# Mutating a nanobody against a DhaL domain-containing protein

The target is a DhaL domain-containing protein from Streptomycetaceae: MDDTTPLLTAVDRLADRLRALPQSRLRAGAAAEGLALARELSARAQRLEEPGTPPRIMPDAGLFVVADQVAVAGHDLVHALERAPGGSGGGRVAQGVTEAVALVVETAGRCGV

The starting nanobody, numbered sequentially along its chain, is: EVQLVESGGGLVQAGGSLRLFCAASGFTISNYSMAWLRQAPGKRREWVAYITDDGAAIYADSVRDRFTISRDNAKNTVSLQMNSLKPEDTAIYFCAAGPRRRAYGYTDEDGYDHWGQGTQVTVSS

Predicted starting complex, target first:
Amino acid sequence: MDDTTPLLTAVDRLADRLRALPQSRLRAGAAAEGLALARELSARAQRLEEPGTPPRIMPDAGLFVVADQVAVAGHDLVHALERAPGGSGGGRVAQGVTEAVALVVETAGRCGV
Amino acid sequence: EVQLVESGGGLVQAGGSLRLFCAASGFTISNYSMAWLRQAPGKRREWVAYITDDGAAIYADSVRDRFTISRDNAKNTVSLQMNSLKPEDTAIYFCAAGPRRRAYGYTDEDGYDHWGQGTQVTVSS
């Protein structure tokens, strides 16, 4: 029941859509939105795997790298959720998936994709 | 003993291609993120490409669209296809294995647990 597939699907779809955007759209805000998402997904993965350690921030590496940053950060979070101690029922994993999917969908909307 | 062994380096003309291989022994790469880094003469080692344990990849902007990182968990290998090579790509190339949690720090060499000894790539003009 602790299914991370929706998060993986949402992340990969957004990354593909960002790769397809022209430079003008990336510059107009889509890259900034994508980087913010990648940073949040990475921070969530880090908090799961290294609780008590302040998350490190993914660097700004330019407009055309952002799609890849979203992809790798999302895959890290999927992995962290799959290995998190879920206890009985896995409710924390399911909530983590639901929250992260919402962030991805919201970001896609802000980017117009 | 844990080892990463790079191969496939050599001398190539500008515009040419090379494929580097990295063979792991003493551990399985299936739960590791993997990366290629390079060090040009007189320069700091810099990250080139990174791949998650399940196949998502990211590249340095200087090699984007020219280099492709791939992994074969069944063969315990990672490769780097390098196309459209430039003299600026001349460097010793290192394979590195890190924990799967590398997206935030994919450029940080001190976050990798295992390193190869490197293979020389020389691109002549």

All structures and binding effects here are computed rather than measured, so experiments might show something different.

## Y to K at position 50

Predicted binding after Y to K at position 50 is far worse than that of the parent sequence. This CDR2 tyrosine rests on target V72, and with lysine the nanobody cannot be placed reliably. A flexible, charged side chain is probably a poor substitute for a ring against valine.

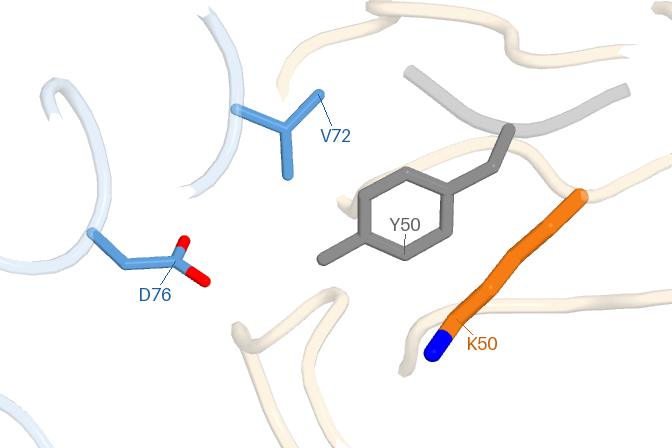
Y to K at position 50, with the old side chain gray, the new one orange, and target V72 and D76 blue. In every panel, a dashed line is a polar contact in that particular model; the text goes by what most predictions agree on, which may be fewer bonds.

## Y to F at position 106

With Y to F at position 106, modelled binding improves, and this candidate becomes the parent sequence. The CDR3 tyrosine touches target P59 and hydrogen-bonds to Q69. Phenylalanine gives up that bond but lies against target M58, P59, A61 and Q69, suggesting that this largely nonpolar patch prefers a ring without the hydroxyl.

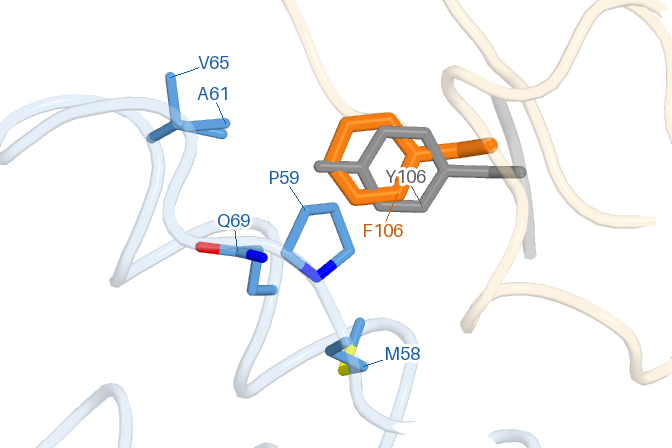
Y to F at position 106, with target M58, P59, A61 and Q69.

## D to Y at position 54, R to L at position 100, D to S at position 108

Together these mutations leave predicted affinity about unchanged and are not kept. Binder Y54 still touches target H75 and H79 but lacks the aspartate's hydrogen bonds to them. L100 removes a positive charge near target R83, and S108 loses a glancing contact with target R56. Small gains and losses may cancel.

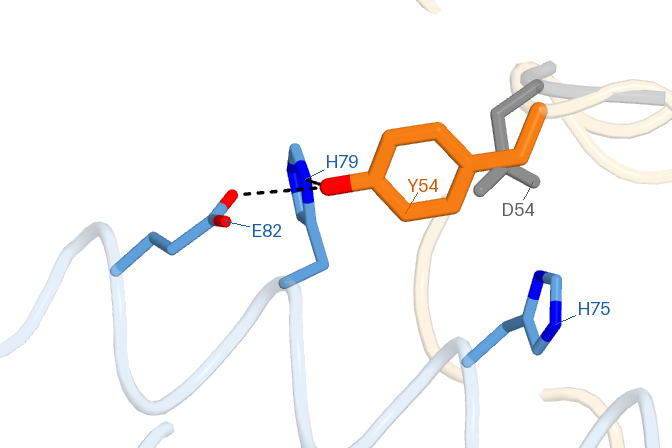
D to Y at position 54, with target H75, H79 and E82.

## T to F at position 52, Y to V at position 104

The candidate bearing this pair is predicted to engage the target far less tightly than the parent sequence. Binder T52 ordinarily meets target V72, while Y104 covers target Q46, R56 and M58. No dependable complex emerges, so crowding at 52 cannot be distinguished from loss of the ring at 104.

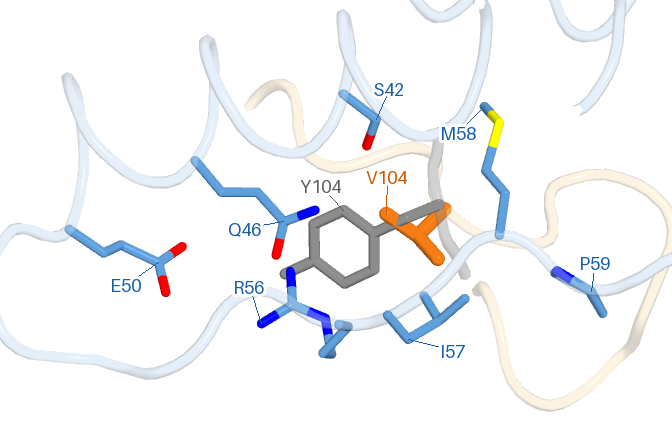
Y to V at position 104, with target Q46, R56 and M58.

## D to Y at position 54, F to Y at position 106

Computed binding after these two mutations is far worse than that of the parent sequence. Binder Y54 trades hydrogen bonds to target H75 and H79 for bonds to D76 and the V72 backbone. Y106 regains its bond to target Q69 but loses contact with M58 and A61. The earlier single mutation at 106 makes the restored hydroxyl a likely contributor.

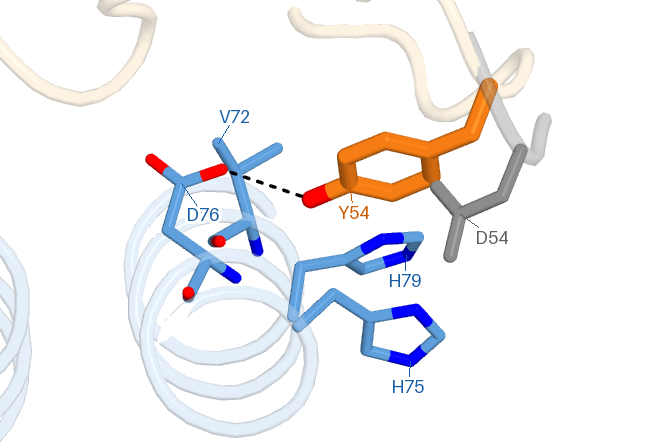
D to Y at position 54, with target V72, H75, D76 and H79.

## T to S at position 52, R to G at position 100, Y to W at position 104

Predicted binding improves with this trio, and all three enter the parent sequence. Binder S52 lets go of target V72, G100 removes the charge beside target R83, and W104 holds target Q46 and R56 but not M58. Binder R101 gains a salt bridge to target D76, while R102 loses one to target E50 and D54 leaves target H79. Relief of repulsion may help, but no single mutation can be credited.

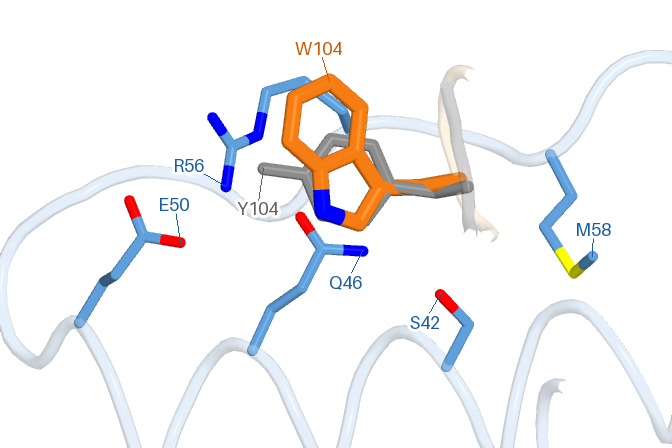
Y to W at position 104, with target Q46, R56 and M58.

## D to S at position 54, R to L at position 101

These mutations keep expected affinity roughly level, and the parent sequence stands. Binder S54 only grazes target H75 and H79, where aspartate hydrogen-bonds to H75. L101 gives up the salt bridge to target D76 but leans on E49 and D76, so that bridge appears replaceable.

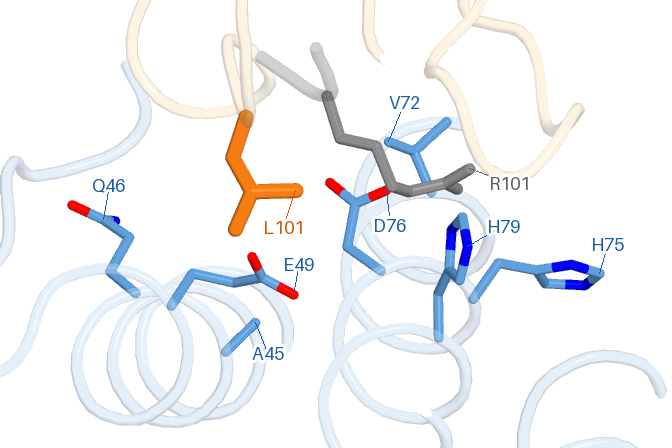
R to L at position 101, with target E49, D76 and H79.

## D to T at position 54, G to S at position 105

This candidate is modelled to bind more tightly than the parent sequence, and both mutations carry forward. Binder T54 exchanges a hydrogen bond to target H75 for packing against H75 and H79. Binder Y50 regains target V72 as A103 loses it, R101 adds a salt bridge to target E49, and D53 approaches the like-charged target D76. S105 makes no lasting contact, though it could help by restraining CDR3.

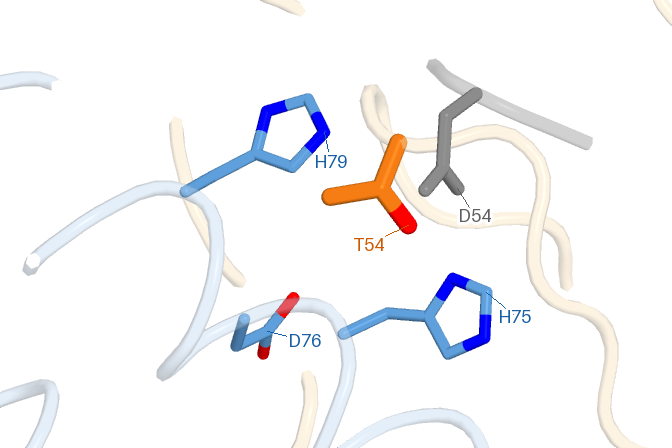
D to T at position 54, with target H75, D76 and H79.

## W to K at position 104

Predicted binding after W to K at position 104 is worse than that of the parent sequence. Lysine still reaches target R56 but loses Q46, and binder R101 loses its bridge to target D76. A broad ring probably suits this surface better than a positive charge beside arginine.

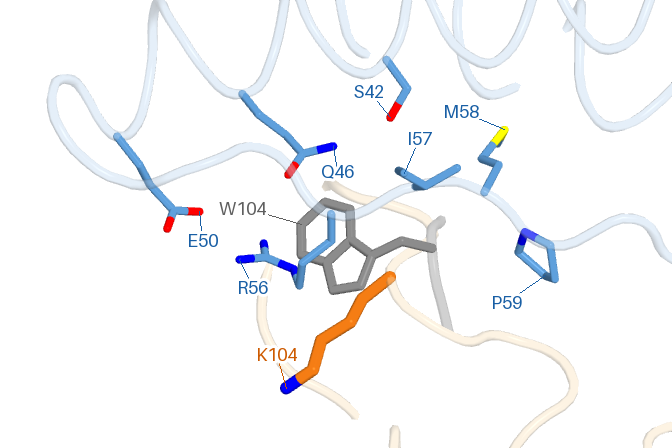
W to K at position 104, with target Q46 and R56.

## I to Q at position 58

With I to Q at position 58, computed binding worsens greatly. This CDR2 isoleucine sits against target D68, Q69 and V72, and glutamine yields no convincing bound arrangement. The likely cost is the loss of a compact hydrophobic contact along the helix.

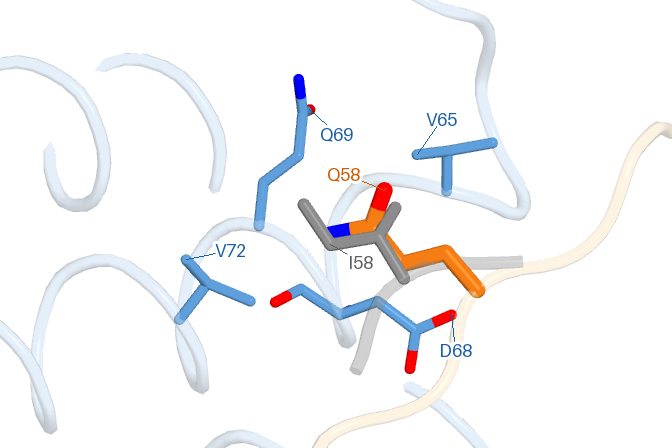
I to Q at position 58, with target D68, Q69 and V72.

## A to G at position 103, F to Y at position 106

This pair sharply lowers predicted affinity. Binder position 103 only brushes the target as either residue, while Y106 hydrogen-bonds to target Q69 and loses A61 and V65. The hydroxyl again looks unfavorable, although glycine may also loosen the loop.

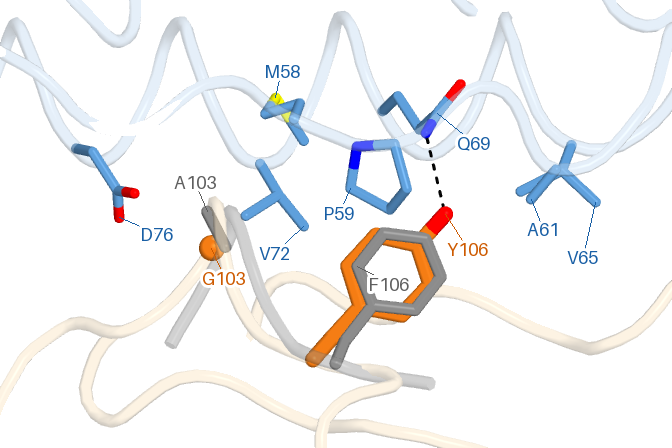
F to Y at position 106 and A to G at position 103, with target P59, A61, Q69 and V72.

## S to N at position 52, A to I at position 56

The candidate with both mutations is expected to bind about as tightly as the parent sequence and is not adopted. Binder N52 gains a hydrogen bond to target D76, and I56 adds target A71 to alanine's contacts with V72 and H75. Binder T54 loses target H75, perhaps offsetting those gains.

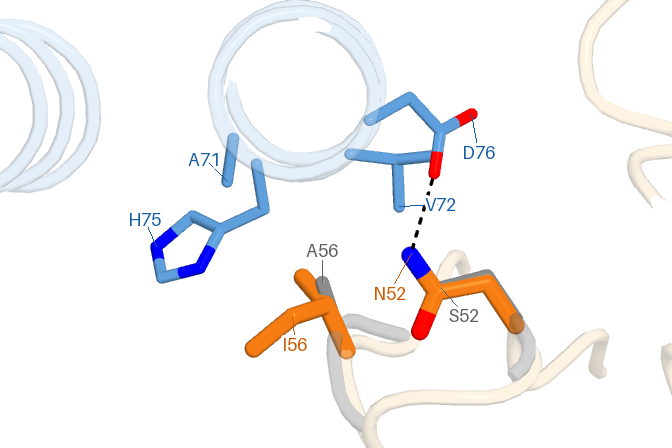
A to I at position 56 and S to N at position 52, with target A71, V72, H75 and D76.

## I to L at position 58

Modelled binding after I to L at position 58 is worse than that of the parent sequence. Leucine touches the same target residues, D68, Q69 and V72, though binder T54 slips off target H75. The contacts explain little here; isoleucine's branching may simply fit better.

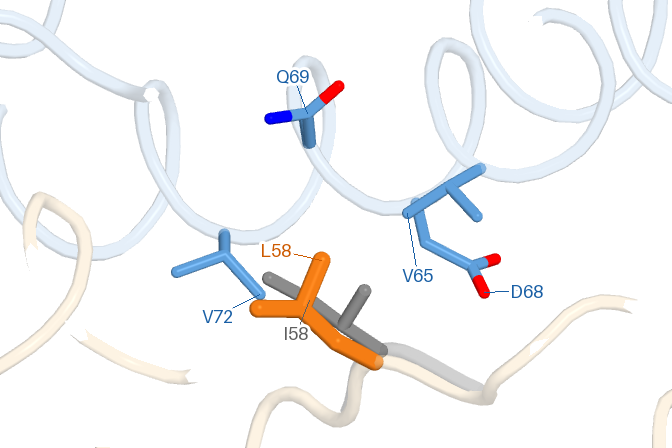
I to L at position 58, with target D68, Q69 and V72.

## Y to N at position 50, R to Y at position 101

With these mutations, predicted binding worsens. Binder N50 no longer holds target V72, and Y101 swaps salt bridges to target E49 and D76 for contacts with Q46, E49 and E50, hydrogen-bonding to the last. New hydrogen bonds from binder N31 and D53 to target R83 and H79, respectively, apparently do not compensate.

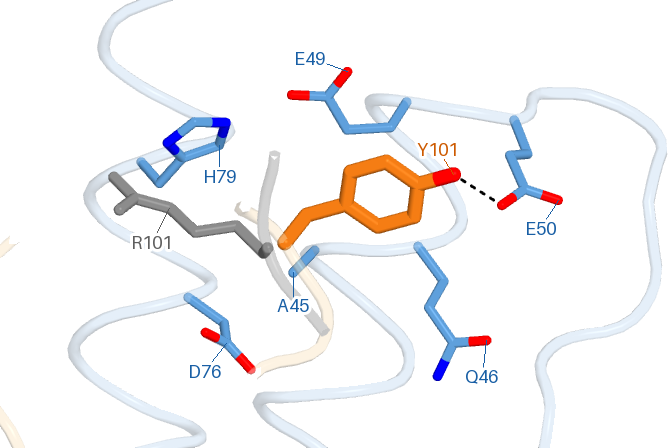
R to Y at position 101, with the old binder laid onto the new pose, near target Q46, E49, E50 and D76.

## S to L at position 52

S to L at position 52 greatly lowers computed affinity. Serine only skims target V72 and D76, whereas leucine presses on V72. Binder Y50 loses that valine and T54 loses target H75, so a bulky hydrophobe here may displace its neighbors, despite new contacts elsewhere.

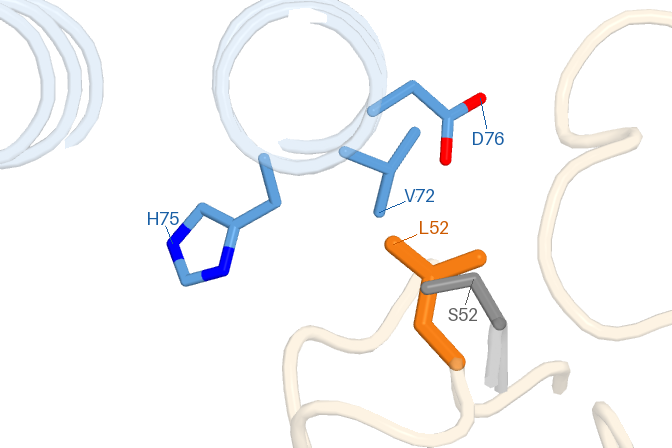
S to L at position 52, with target V72, H75 and D76.

## F to I at position 106

The candidate bearing F to I at position 106 is predicted to bind far less tightly than the parent sequence. Phenylalanine spans target P59, A61, V65 and Q69, while isoleucine gives no trustworthy placement. Hydrophobicity alone seems insufficient without the ring's reach and flat face.

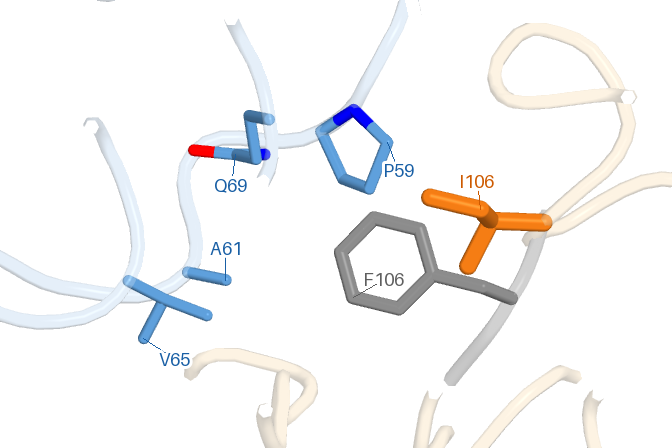
F to I at position 106, with target P59, A61, V65 and Q69.

## Y to M at position 50, Y to F at position 59

Expected binding after this pair is far worse than that of the parent sequence. Binder M50 scarcely reaches target V72, while F59 keeps the backbone hydrogen bond to target D68. Weaker packing at 50 is the visible change, but a role for the hydroxyl at 59 cannot be excluded.

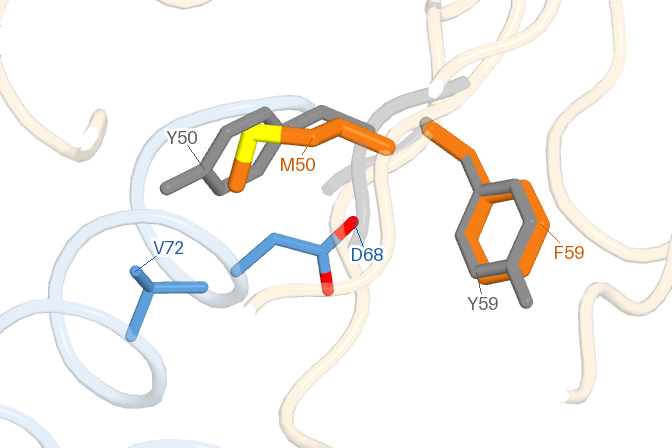
Y to F at position 59 and Y to M at position 50, with target D68 and V72.

## R to Y at position 101, T to Y at position 107

Predicted binding worsens greatly with these two tyrosines. Binder Y101 touches target E49 and E50 without arginine's salt bridges, and Y107 settles on target P59, which threonine only grazes. Binder Y50, T54 and I58 all lose contacts, suggesting that the CDR3 mutations disturb how CDR2 sits.

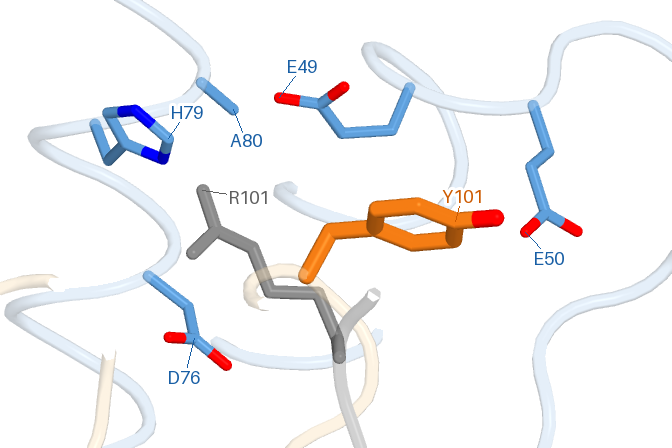
R to Y at position 101, with target E49, E50 and D76.

## The final design and what the target favors

The best design overall is: EVQLVESGGGLVQAGGSLRLFCAASGFTISNYSMAWLRQAPGKRREWVAYISDTGAAIYADSVRDRFTISRDNAKNTVSLQMNSLKPEDTAIYFCAAGPGRRAWSFTDEDGYDHWGQGTQVTVSS

It carries T to S at position 52, D to T at position 54, R to G at position 100, Y to W at position 104, G to S at position 105 and Y to F at position 106. Its interface is confidently modelled, and its predicted binding is far better than the starting nanobody's.

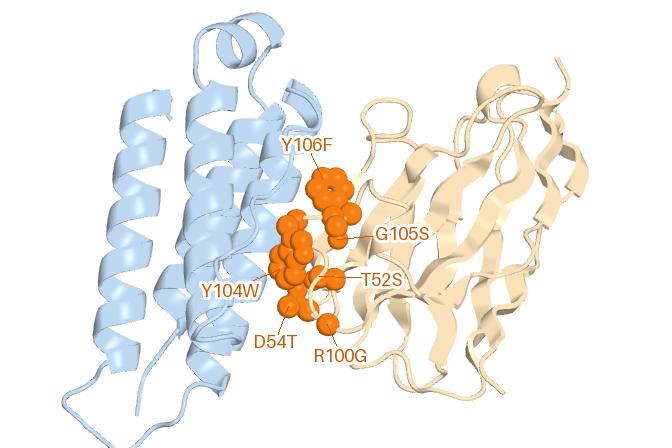
The final complex, with the target pale blue, the binder pale orange and the mutated side chains as orange spheres.

In the binder's CDR2, the predictions favor tyrosine at 50 and isoleucine at 58 against the target helix around V72, with a small polar residue at 52. Threonine at 54 appears to suit target H75 and H79, although 54 and 56 seem fairly tolerant.

In CDR3, they favor phenylalanine at 106 on target P59, A61, V65 and Q69, and a large aromatic at 104 over target Q46 and R56. Arginine at 101 complements target E49 and D76, though leucine seems tolerated. An uncharged residue at 100 may help near target R83, but it is never tested alone.

The predictions argue against removing the ring at binder position 50, 104 or 106, restoring the hydroxyl at 106, replacing isoleucine at 58 even with leucine, or putting a bulky hydrophobe at 52.